# Mutating a nanobody against the Prop effector of *Escherichia coli*

Target sequence: MTKRQRKNRKRINRLVEHWPELFNREKIQPLKVEIPNDLIQDIAIRELAFGAGALRAAVASYVQSPRYYRALMAGGARYDLKGQPCGKVTPQEQKEAETRLMVLNDRQKARKPR

Starting nanobody, numbered sequentially along the chain: EVQLVESGGGLVQPGGSLRLSCAASGFNFNNSWMSWVRQAPGKGLEWVAVISQDGNDKDYVDSVKGRFTISRDNAKKSLYLQMNSLRAEDTAVYYCARDPFWLLFSLGDDGYVRGQGTLVTVSS

Here is the predicted structure of the unmutated complex.
């Protein structure tokens, strides 16, 4: 497991710790498009030691992943902080996720894991 | 259509100051996190600063902390970067961008939707 992979795991674990109704390592779900706005507001209300930069990096680690792209490709609902349906993944978003997954898979083939 | 127009760049001496501006249109600026990114000659894009939609939460790359301040005016749909104590290493084209992590997806190297940029040159 690479240094970047260990960092990403830690970042995702912080999300699961604070918002377990939305973030679950076994059930990857499409997020509300403007979810960062809800997250930063919730951090302020609960007075969490979780800065905007750390939040940005954590959400990026979650959404920039093969599992998240596959969740988007499956379509269906997007989810809010309480784990409730909030909007839908559009057909265009499904197609874009497929393209991103293909690009990511091509990069992994070209770089061969060490 | 998303439009971002940066301005305020120029030639300054080390230790000097500049204020960059960005005019935004074609998207919901008031609900978007915004970033400044820069590209030094011959290098890739570097994230510089981010600001939340209401302006209350900010973060910076370590190399500019204490010297740069990001701000926004939601009524004017404008983003700003106050740059103080400028150094030669700050020389770059600076871009205003919607912050990509709230988008559907992002590519690591060039996931930013951004304007044409404004050149900042810090030289003696």
């Amino acid at each position: 497991m690479t240094k970047r992979q260990r960092k990403n795991r830690k970042r995702i674990n912080r999300l699961v710790e604070h918002w377990p109704e939305l973030f679950n390592r076994e059930k990857i779900q499409p997020l509300k498009v403007e979810i960062p706005n809800d997250l930063i507001q919730d951090i302020a209300i609960r007075e969490l030691a979780f800065g905007a930069g750390a939040l940005r990096a954590a959400v990026a680690s979650y959404v920039q992943s093969p599992r998240y792209y596959r969740a988007l490709m499956a379509g269906g609902a997007r989810y809010d902080l309480k784990g409730q349906p909030c909007g839908k993944v559009t057909p265009q978003e499904q197609k874009e996720a497929e393209t991103r997954l293909m690009v990511l898979n091509d990069r992994q083939k070209a770089r061969k894991p060490r | 259509e998303v439009q971002l127009v940066e301005s305020g760049g120029g030639l300054v001496q080390p230790g000097g100051s500049l204020r960059l501006s960005c005019a935004a249109s074609g998207f919901n600026f008031n609900n978007s996190w915004m970033s400044w990114v820069r590209q030094a000659p011959g290098k890739g894009l570097e994230w510089v600063a981010v600001i939340s939609q209401d302006g209350n939460d900010k973060d910076y790359v370590d190399s500019v902390k204490g010297r740069f301040t990001i701000s926004r005016d939601n009524a004017k749909k404008s983003l700003y970067l106050q740059m103080n104590s400028l150094r030669a290493e700050d020389t770059a084209v600076y871009y205003c961008a919607r912050d990509p992590f709230w988008l559907l997806f992002s590519l690591g190297d060039d996931g930013y939707v951004r304007g044409q940029g404004t050149l900042v040159t810090v030289s003696s």

All structures and outcomes were computed rather than measured, with each mutation's effect judged by comparing predicted interfaces.

## Tyrosine in place of Asp59

When tyrosine was introduced in place of the binder's Asp59, predicted binding weakened greatly. In the parent, meaning the best design so far, this CDR2 aspartate lay against target Gly53. The variant could not be placed reliably on the target, perhaps because the ring fitted poorly so near the target's backbone.

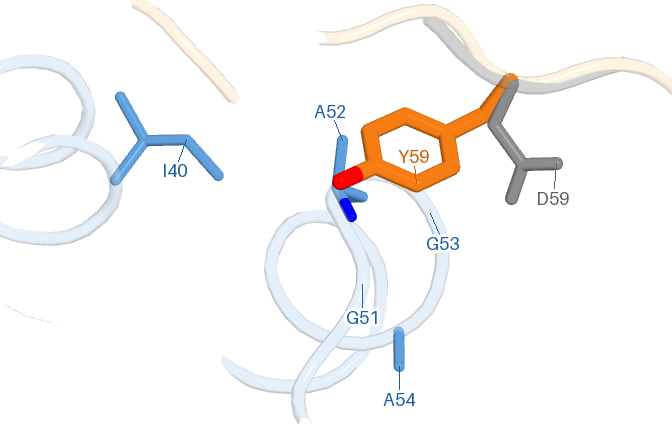
Tyrosine (orange) in place of Asp59 (gray), overlaid on the parent's pose, with target Ile40 and Gly51 to Ala54 in blue. Dashes in these pictures mark polar contacts in a single prediction; a bond that most other predictions lack is treated as absent in the text.

## Tryptophan in place of Tyr112

The binder bearing tryptophan in place of Tyr112 was predicted to engage the target about as tightly as the parent. The pose shifted, and this CDR3 position exchanged a hydrogen bond to target Arg56 for packing against it, apparently an even trade. The parent was kept.

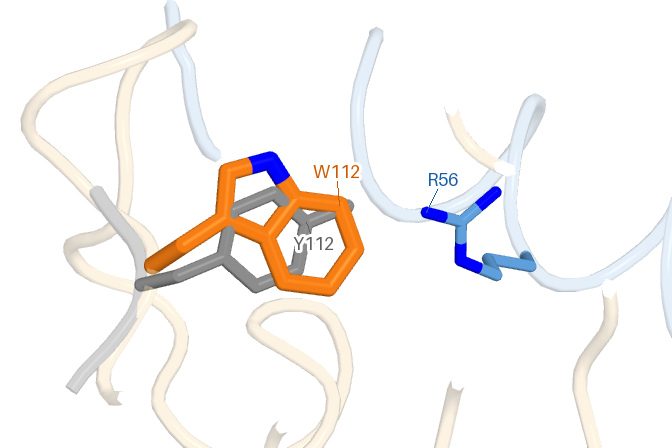
Tryptophan in place of Tyr112, with target Arg56.

## Isoleucine in place of Asp59

With isoleucine in place of Asp59, computed affinity declined sharply relative to the parent. No dependable pose emerged. Isoleucine, like tyrosine, removed a charge and added nonpolar bulk, suggesting that a small polar residue better suited the spot beside target Gly53.

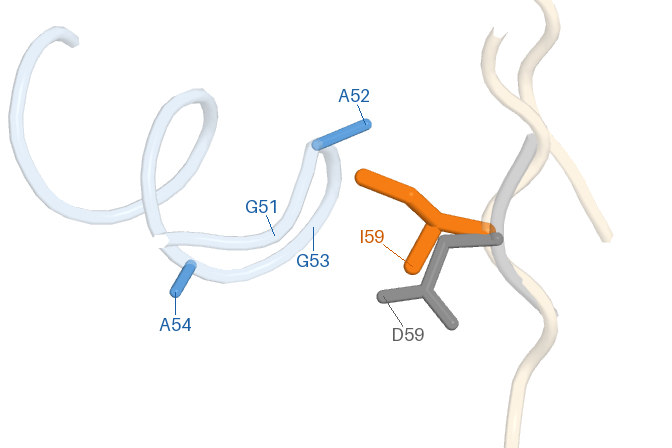
Isoleucine in place of Asp59, overlaid on the parent's pose, with target Gly51 to Ala54.

## Arginine in place of Asp99

Arginine in place of Asp99 severely impaired predicted binding. The CDR3 aspartate had formed a salt bridge with target Arg56. Reversing its charge probably replaced attraction with repulsion, and the variant's position on the target became uncertain.

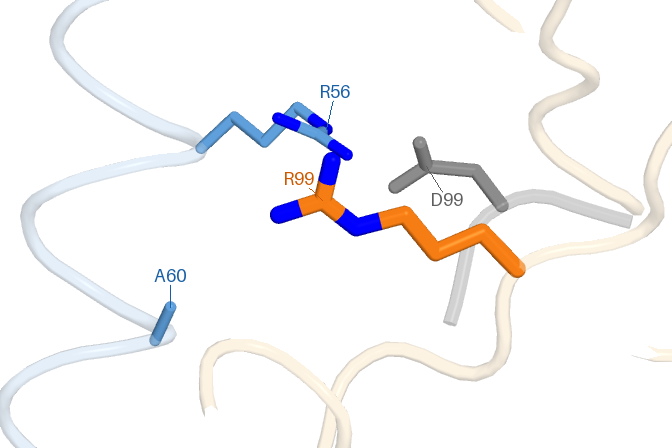
Arginine in place of Asp99, overlaid on the parent's pose, with target Arg56 and Ala60.

## Lysine in place of Asn31, methionine in place of Trp33

When lysine replaced Asn31 and methionine replaced Trp33 in CDR1, modelled binding weakened. Asn31 had hydrogen-bonded to target Glu34 and Asn37, while Trp33 had covered target Pro36, Ile40 and Ala52 and bonded to Asn37. The variant lacked a reliable pose. Losing the broad indole ring was a plausible cause, although neither mutation was tested alone.

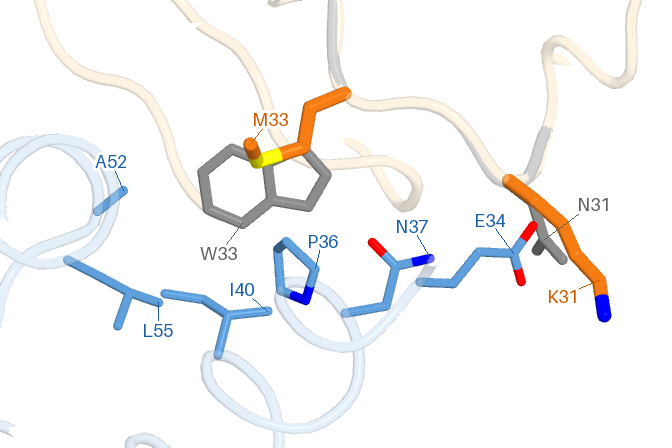
Lysine in place of Asn31 and methionine in place of Trp33, overlaid on the parent's pose, with target Glu34, Pro36, Asn37 and Ile40.

## Leucine, threonine and glutamine in place of Asp57, Asp59 and Leu107

The binder bearing these three mutations was predicted to hold the target far less tightly than the parent. Asp57, Asp59 and Leu107 had rested against target Ile40, Gly53 and Arg100, respectively. Their replacements could not be placed with confidence. The loss echoed the earlier Asp59 variants, but any of the three could have contributed.

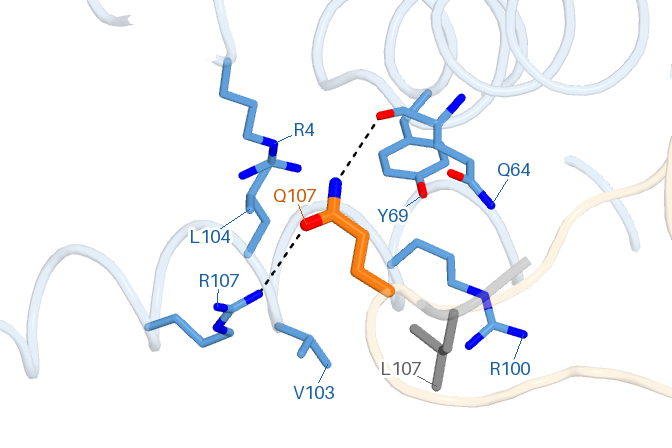
Glutamine in place of Leu107, with target Gln64, Tyr69 and Arg100.

## Lysine in place of Leu104

With lysine in place of Leu104, computed affinity was on par with the parent's. This CDR3 leucine had only grazed target Tyr68, Leu72 and Arg78, so there was probably little to lose. The lysine found no lasting partner, while the pose shifted and binder Leu107 reached target Leu72. The mutation was not retained.

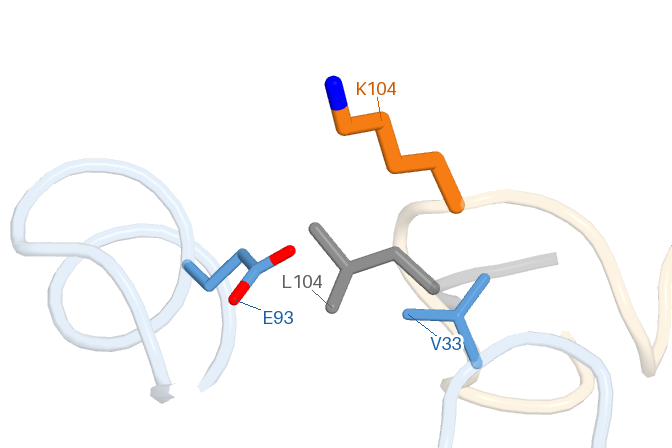
Lysine in place of Leu104, with the parent overlaid on the new pose, beside target Val33 and Glu93.

## Tyrosine in place of Trp33, glutamine in place of Leu107

Tyrosine in place of Trp33, together with glutamine in place of Leu107, impaired predicted binding. No trustworthy pose was found. The smaller ring may have covered target Pro36, Ile40 and Ala52 less well, or glutamine may have been a poor substitute for leucine against target Arg100.

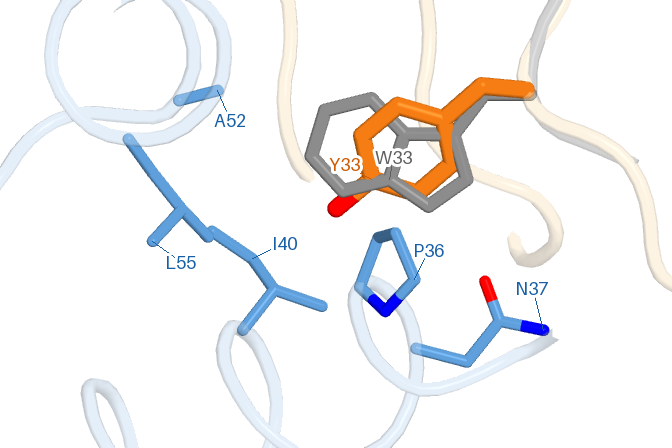
Tyrosine in place of Trp33, overlaid on the parent's pose, with target Pro36, Asn37, Ile40 and Ala52.

## Leucine in place of Gln53

When leucine was introduced in place of Gln53, predicted binding weakened drastically. The CDR2 glutamine had leaned on target Asn37, and without it the binder had no well-defined placement. That polar target amide may have favored another amide over a hydrocarbon neighbor.

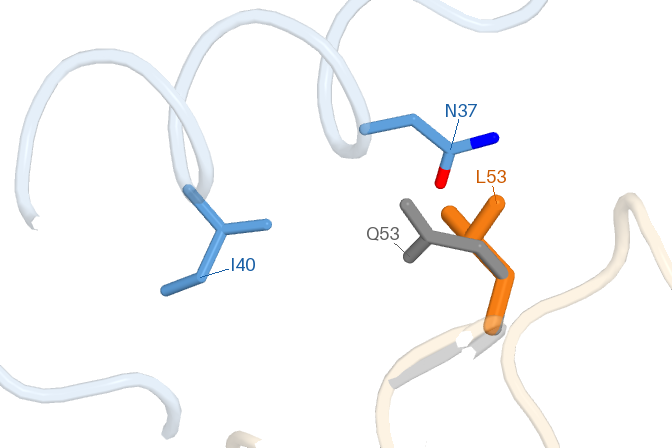
Leucine in place of Gln53, overlaid on the parent's pose, with target Asn37 and Ile40.

## Phenylalanine in place of Trp102, leucine in place of Phe105

The binder bearing these two CDR3 mutations was predicted to engage the target more tightly than the parent. Trp102 had made no consistent contact, and Phe105 had only brushed target Glu96. In a shifted pose, Phe102 lay against target Val33, Glu34 and Pro36, while Leu105 nestled among target Leu31, Val33, Ile35 and Pro36 and made a backbone hydrogen bond to Arg78.

Binder Leu104 also gained target Ala60 and Gln64, and binder Ser106 gained target Val33. The smaller side chains probably let the loop settle onto this largely hydrophobic patch. Both mutations were carried forward.

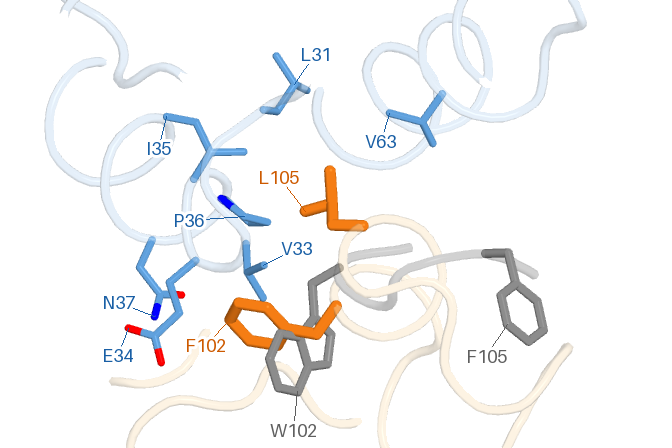
Phenylalanine in place of Trp102 and leucine in place of Phe105, with the parent overlaid on the new pose, beside target Leu31 and Val33 to Asn37.

## Leucine in place of Phe101

With leucine in place of Phe101, computed affinity improved over the new parent. This CDR3 position kept its contacts with target Pro36, Arg56 and Val59 and exchanged Leu55 for Ala60. A branched aliphatic chain may have followed the helical surface better than a flat ring. The variant became the parent.

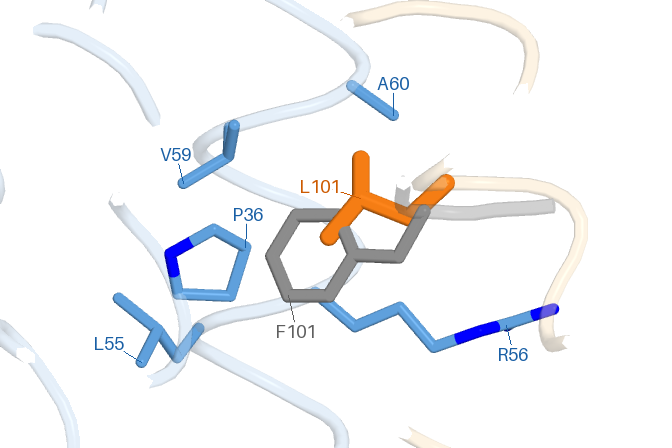
Leucine in place of Phe101, with target Pro36, Leu55, Arg56, Val59 and Ala60.

## Phenylalanine in place of Tyr112

Phenylalanine in place of Tyr112 improved predicted binding and was retained. By now Tyr112 had no stable contact with the target, and phenylalanine made none either. Binder Phe102 regained its packing against target Pro36, but the contacts did not explain why removing the hydroxyl helped.

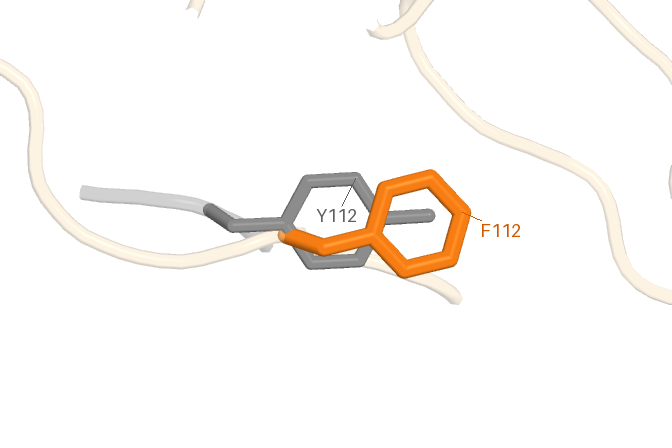
Phenylalanine in place of Tyr112, with no target residue near enough to draw.

## Isoleucine in place of Ser106

When isoleucine was introduced in place of Ser106, modelled binding weakened greatly. The serine had sat against target Val33, whereas isoleucine met target Leu72, Glu96 and Ala97. Binder Leu107 lost target Glu93, although binder Asn31 gained a hydrogen bond to target Glu34. The bulkier residue probably displaced CDR3 at a cost that its new contacts could not repay.

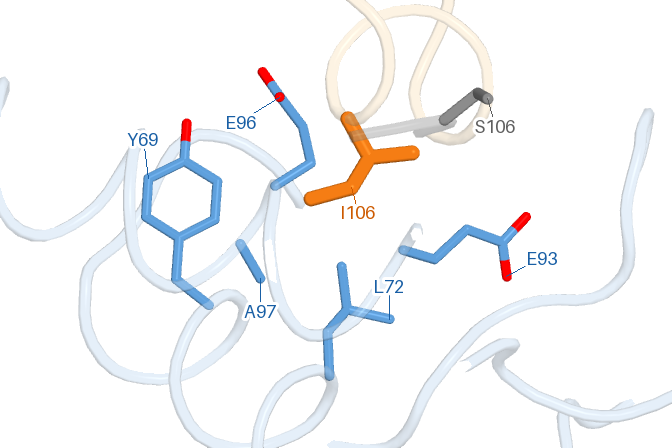
Isoleucine in place of Ser106, with the parent overlaid on the new pose, beside target Leu72, Glu96 and Ala97.

## Lysine, tyrosine and isoleucine in place of Asn31, Ser32 and Leu105

The binder bearing these three mutations was expected to engage the target more tightly than the parent. Lys31 gave up a hydrogen bond to target Asn37 but kept the backbone one and formed a salt bridge with target Glu34. Binder position 32 had no steady partner before or after. Ile105 exchanged target Ile35 for Val59 and added a backbone hydrogen bond to target Tyr68.

Binder Ser106 and Leu107 gained backbone hydrogen bonds to target Arg78 and Gln92, respectively. Leu107 also traded target Glu93 for Tyr69, while binder Leu104 lost target Ala60 and Val63. Charge pairing and a better-seated loop may both have helped, but no single mutation could be credited. All three were carried forward.

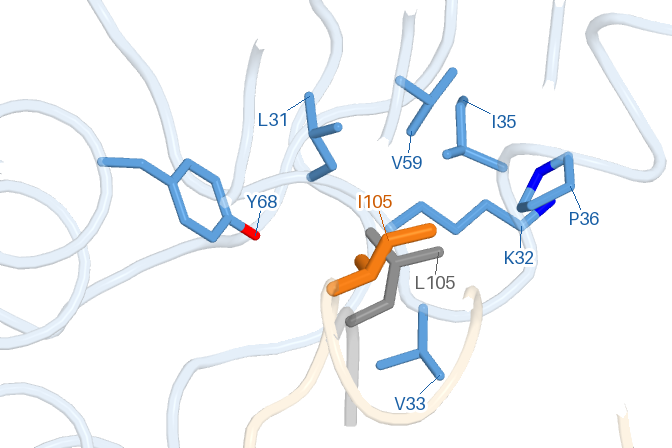
Isoleucine in place of Leu105, with target Leu31, Val33, Pro36, Val59 and Tyr68.

## Glycine in place of Leu107

With glycine in place of Leu107, computed affinity declined relative to the parent. Leucine had fitted among target Tyr69, Leu72, Glu96, Ala97 and Arg100, a surface that glycine merely skimmed. Binder positions 107 and 109 lost their backbone hydrogen bonds to target Gln92, and framework Trp47 lost target Arg56. The leucine therefore seemed to anchor this part of CDR3.

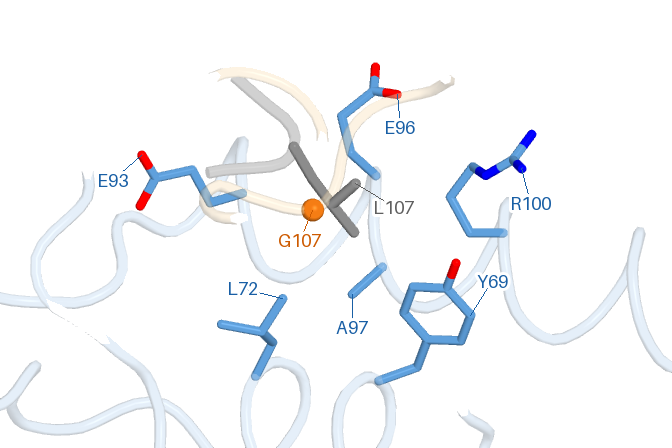
Glycine in place of Leu107, with target Tyr69, Leu72, Glu96, Ala97 and Arg100.

## Proline in place of Ser106

Proline in place of Ser106 greatly impaired predicted binding. Serine's packing against target Val33 and its backbone hydrogen bond to target Arg78 vanished, and binder Leu107 and Asp109 let go of target Gln92. Proline restricts the backbone and lacks an amide hydrogen, so it probably could not support the parent's loop shape.

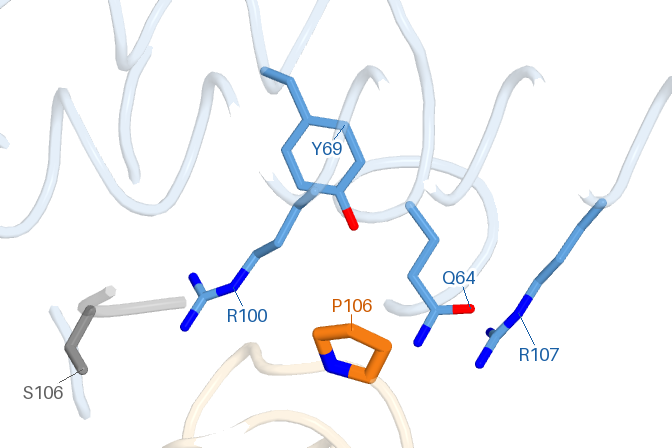
Proline in place of Ser106, with the parent overlaid on the new pose, beside target Gln64, Tyr69, Arg100 and Arg107.

## Asparagine, tyrosine and asparagine in place of Gln53, Asp59 and Gly108

When these three mutations were introduced, predicted binding weakened. Asn53 and Tyr59 still met target Asn37 and Gly53, respectively. Asn108 hydrogen-bonded to target Glu93, which glycine had scarcely reached, but binder Leu107 and Asp109 lost their backbone bonds to target Gln92. The loop may have needed glycine's flexibility, although Tyr59 had also been unfavorable alone in an earlier parent.

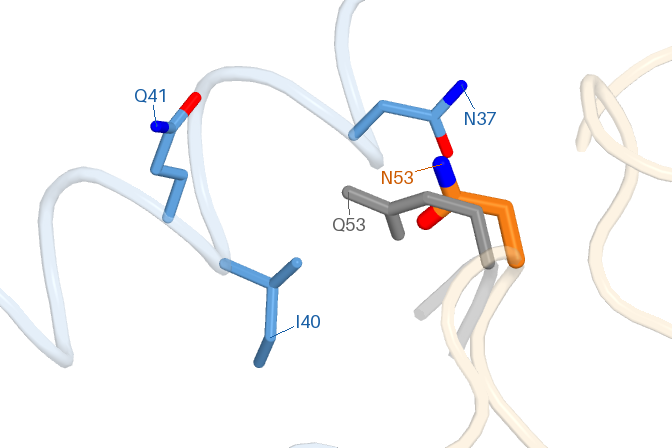
Asparagine in place of Gln53, with target Asn37, Ile40 and Gln41.

## Valine in place of Leu101, isoleucine in place of Leu107

The binder bearing this pair was modelled as engaging the target less tightly than the parent. Val101 no longer reached target Arg56 or Ala60, and Ile107 lost target Tyr69. Backbone bonds from binder positions 107 and 109 to target Gln92 disappeared, though binder Leu104 recovered target Ala60. Branching nearer the backbone may have fitted poorly at either site.

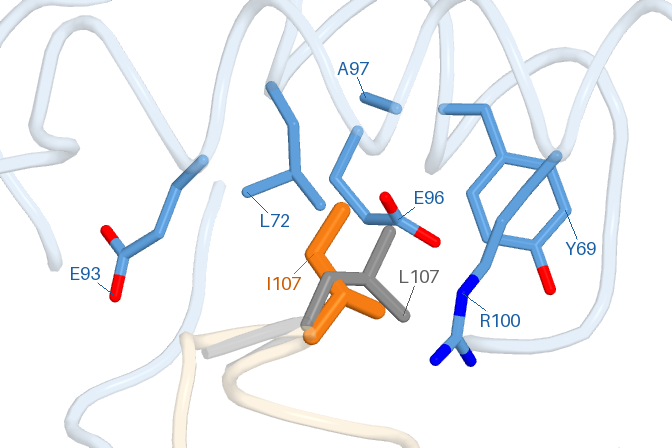
Isoleucine in place of Leu107, with target Tyr69, Leu72, Glu96, Ala97 and Arg100.

## Aspartate in place of Pro100, valines in place of Phe102 and Ser106

With these three CDR3 mutations, computed affinity fell far below the parent's. Pro100 had only lightly touched target Arg56, Phe102 had covered target Glu34 and Pro36, and Ser106 had engaged target Val33 and Arg78. The variant yielded no credible pose. Its decline resembled those of the other Ser106 variants, but the three effects could not be separated.

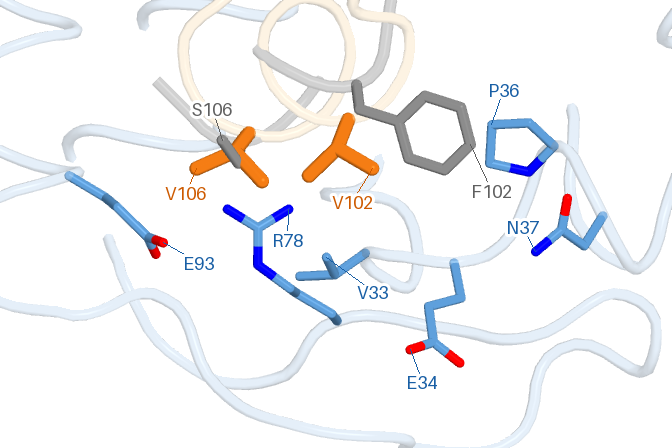
Valines in place of Phe102 and Ser106, with target Val33, Glu34, Pro36 and Arg78.

## The final design

The best design carried Lys31, Tyr32, Leu101, Phe102, Ile105 and Phe112. Its interface was modelled with confidence, and its predicted binding was far better than the starting nanobody's.

Final sequence: EVQLVESGGGLVQPGGSLRLSCAASGFNFNKYWMSWVRQAPGKGLEWVAVISQDGNDKDYVDSVKGRFTISRDNAKKSLYLQMNSLRAEDTAVYYCARDPLFLLISLGDDGFVRGQGTLVTVSS

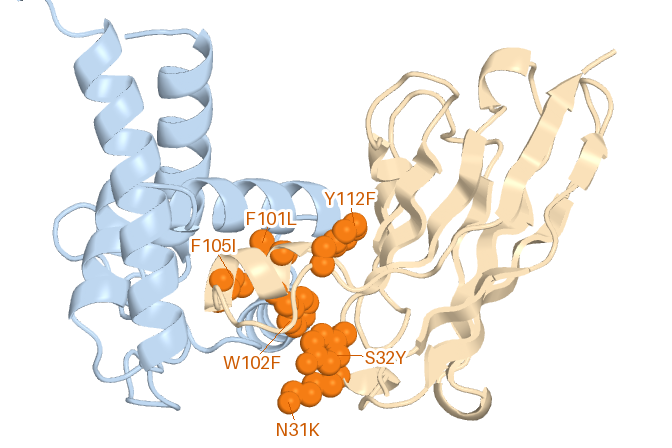
The final complex, with the target pale blue, the binder pale orange and the mutated side chains as orange spheres.

## What the predictions favored

The predictions favored a CDR3 with moderately sized hydrophobic side chains. Binder Leu101, Phe102 and Ile105 gathered around target Pro36, while Leu107 fitted between the helices bearing target Tyr69 and Ala97. Serine was preferred at binder position 106, within a stretch that made backbone hydrogen bonds to target Tyr68, Arg78 and Gln92.

Around this core, the favored design paired an acidic Asp99 with target Arg56 and a basic Lys31 with target Glu34, though the lysine was never tested alone. It kept the broad ring of Trp33 over target Pro36 and Ile40, the polar Gln53 beside target Asn37, and the small Asp59 beside target Gly53.

In the binder, the predictions argued against a positive charge at 99, a hydrophobic residue at 53, nonpolar bulk at 59, branching or proline at 106, and removal of the side chain at 107.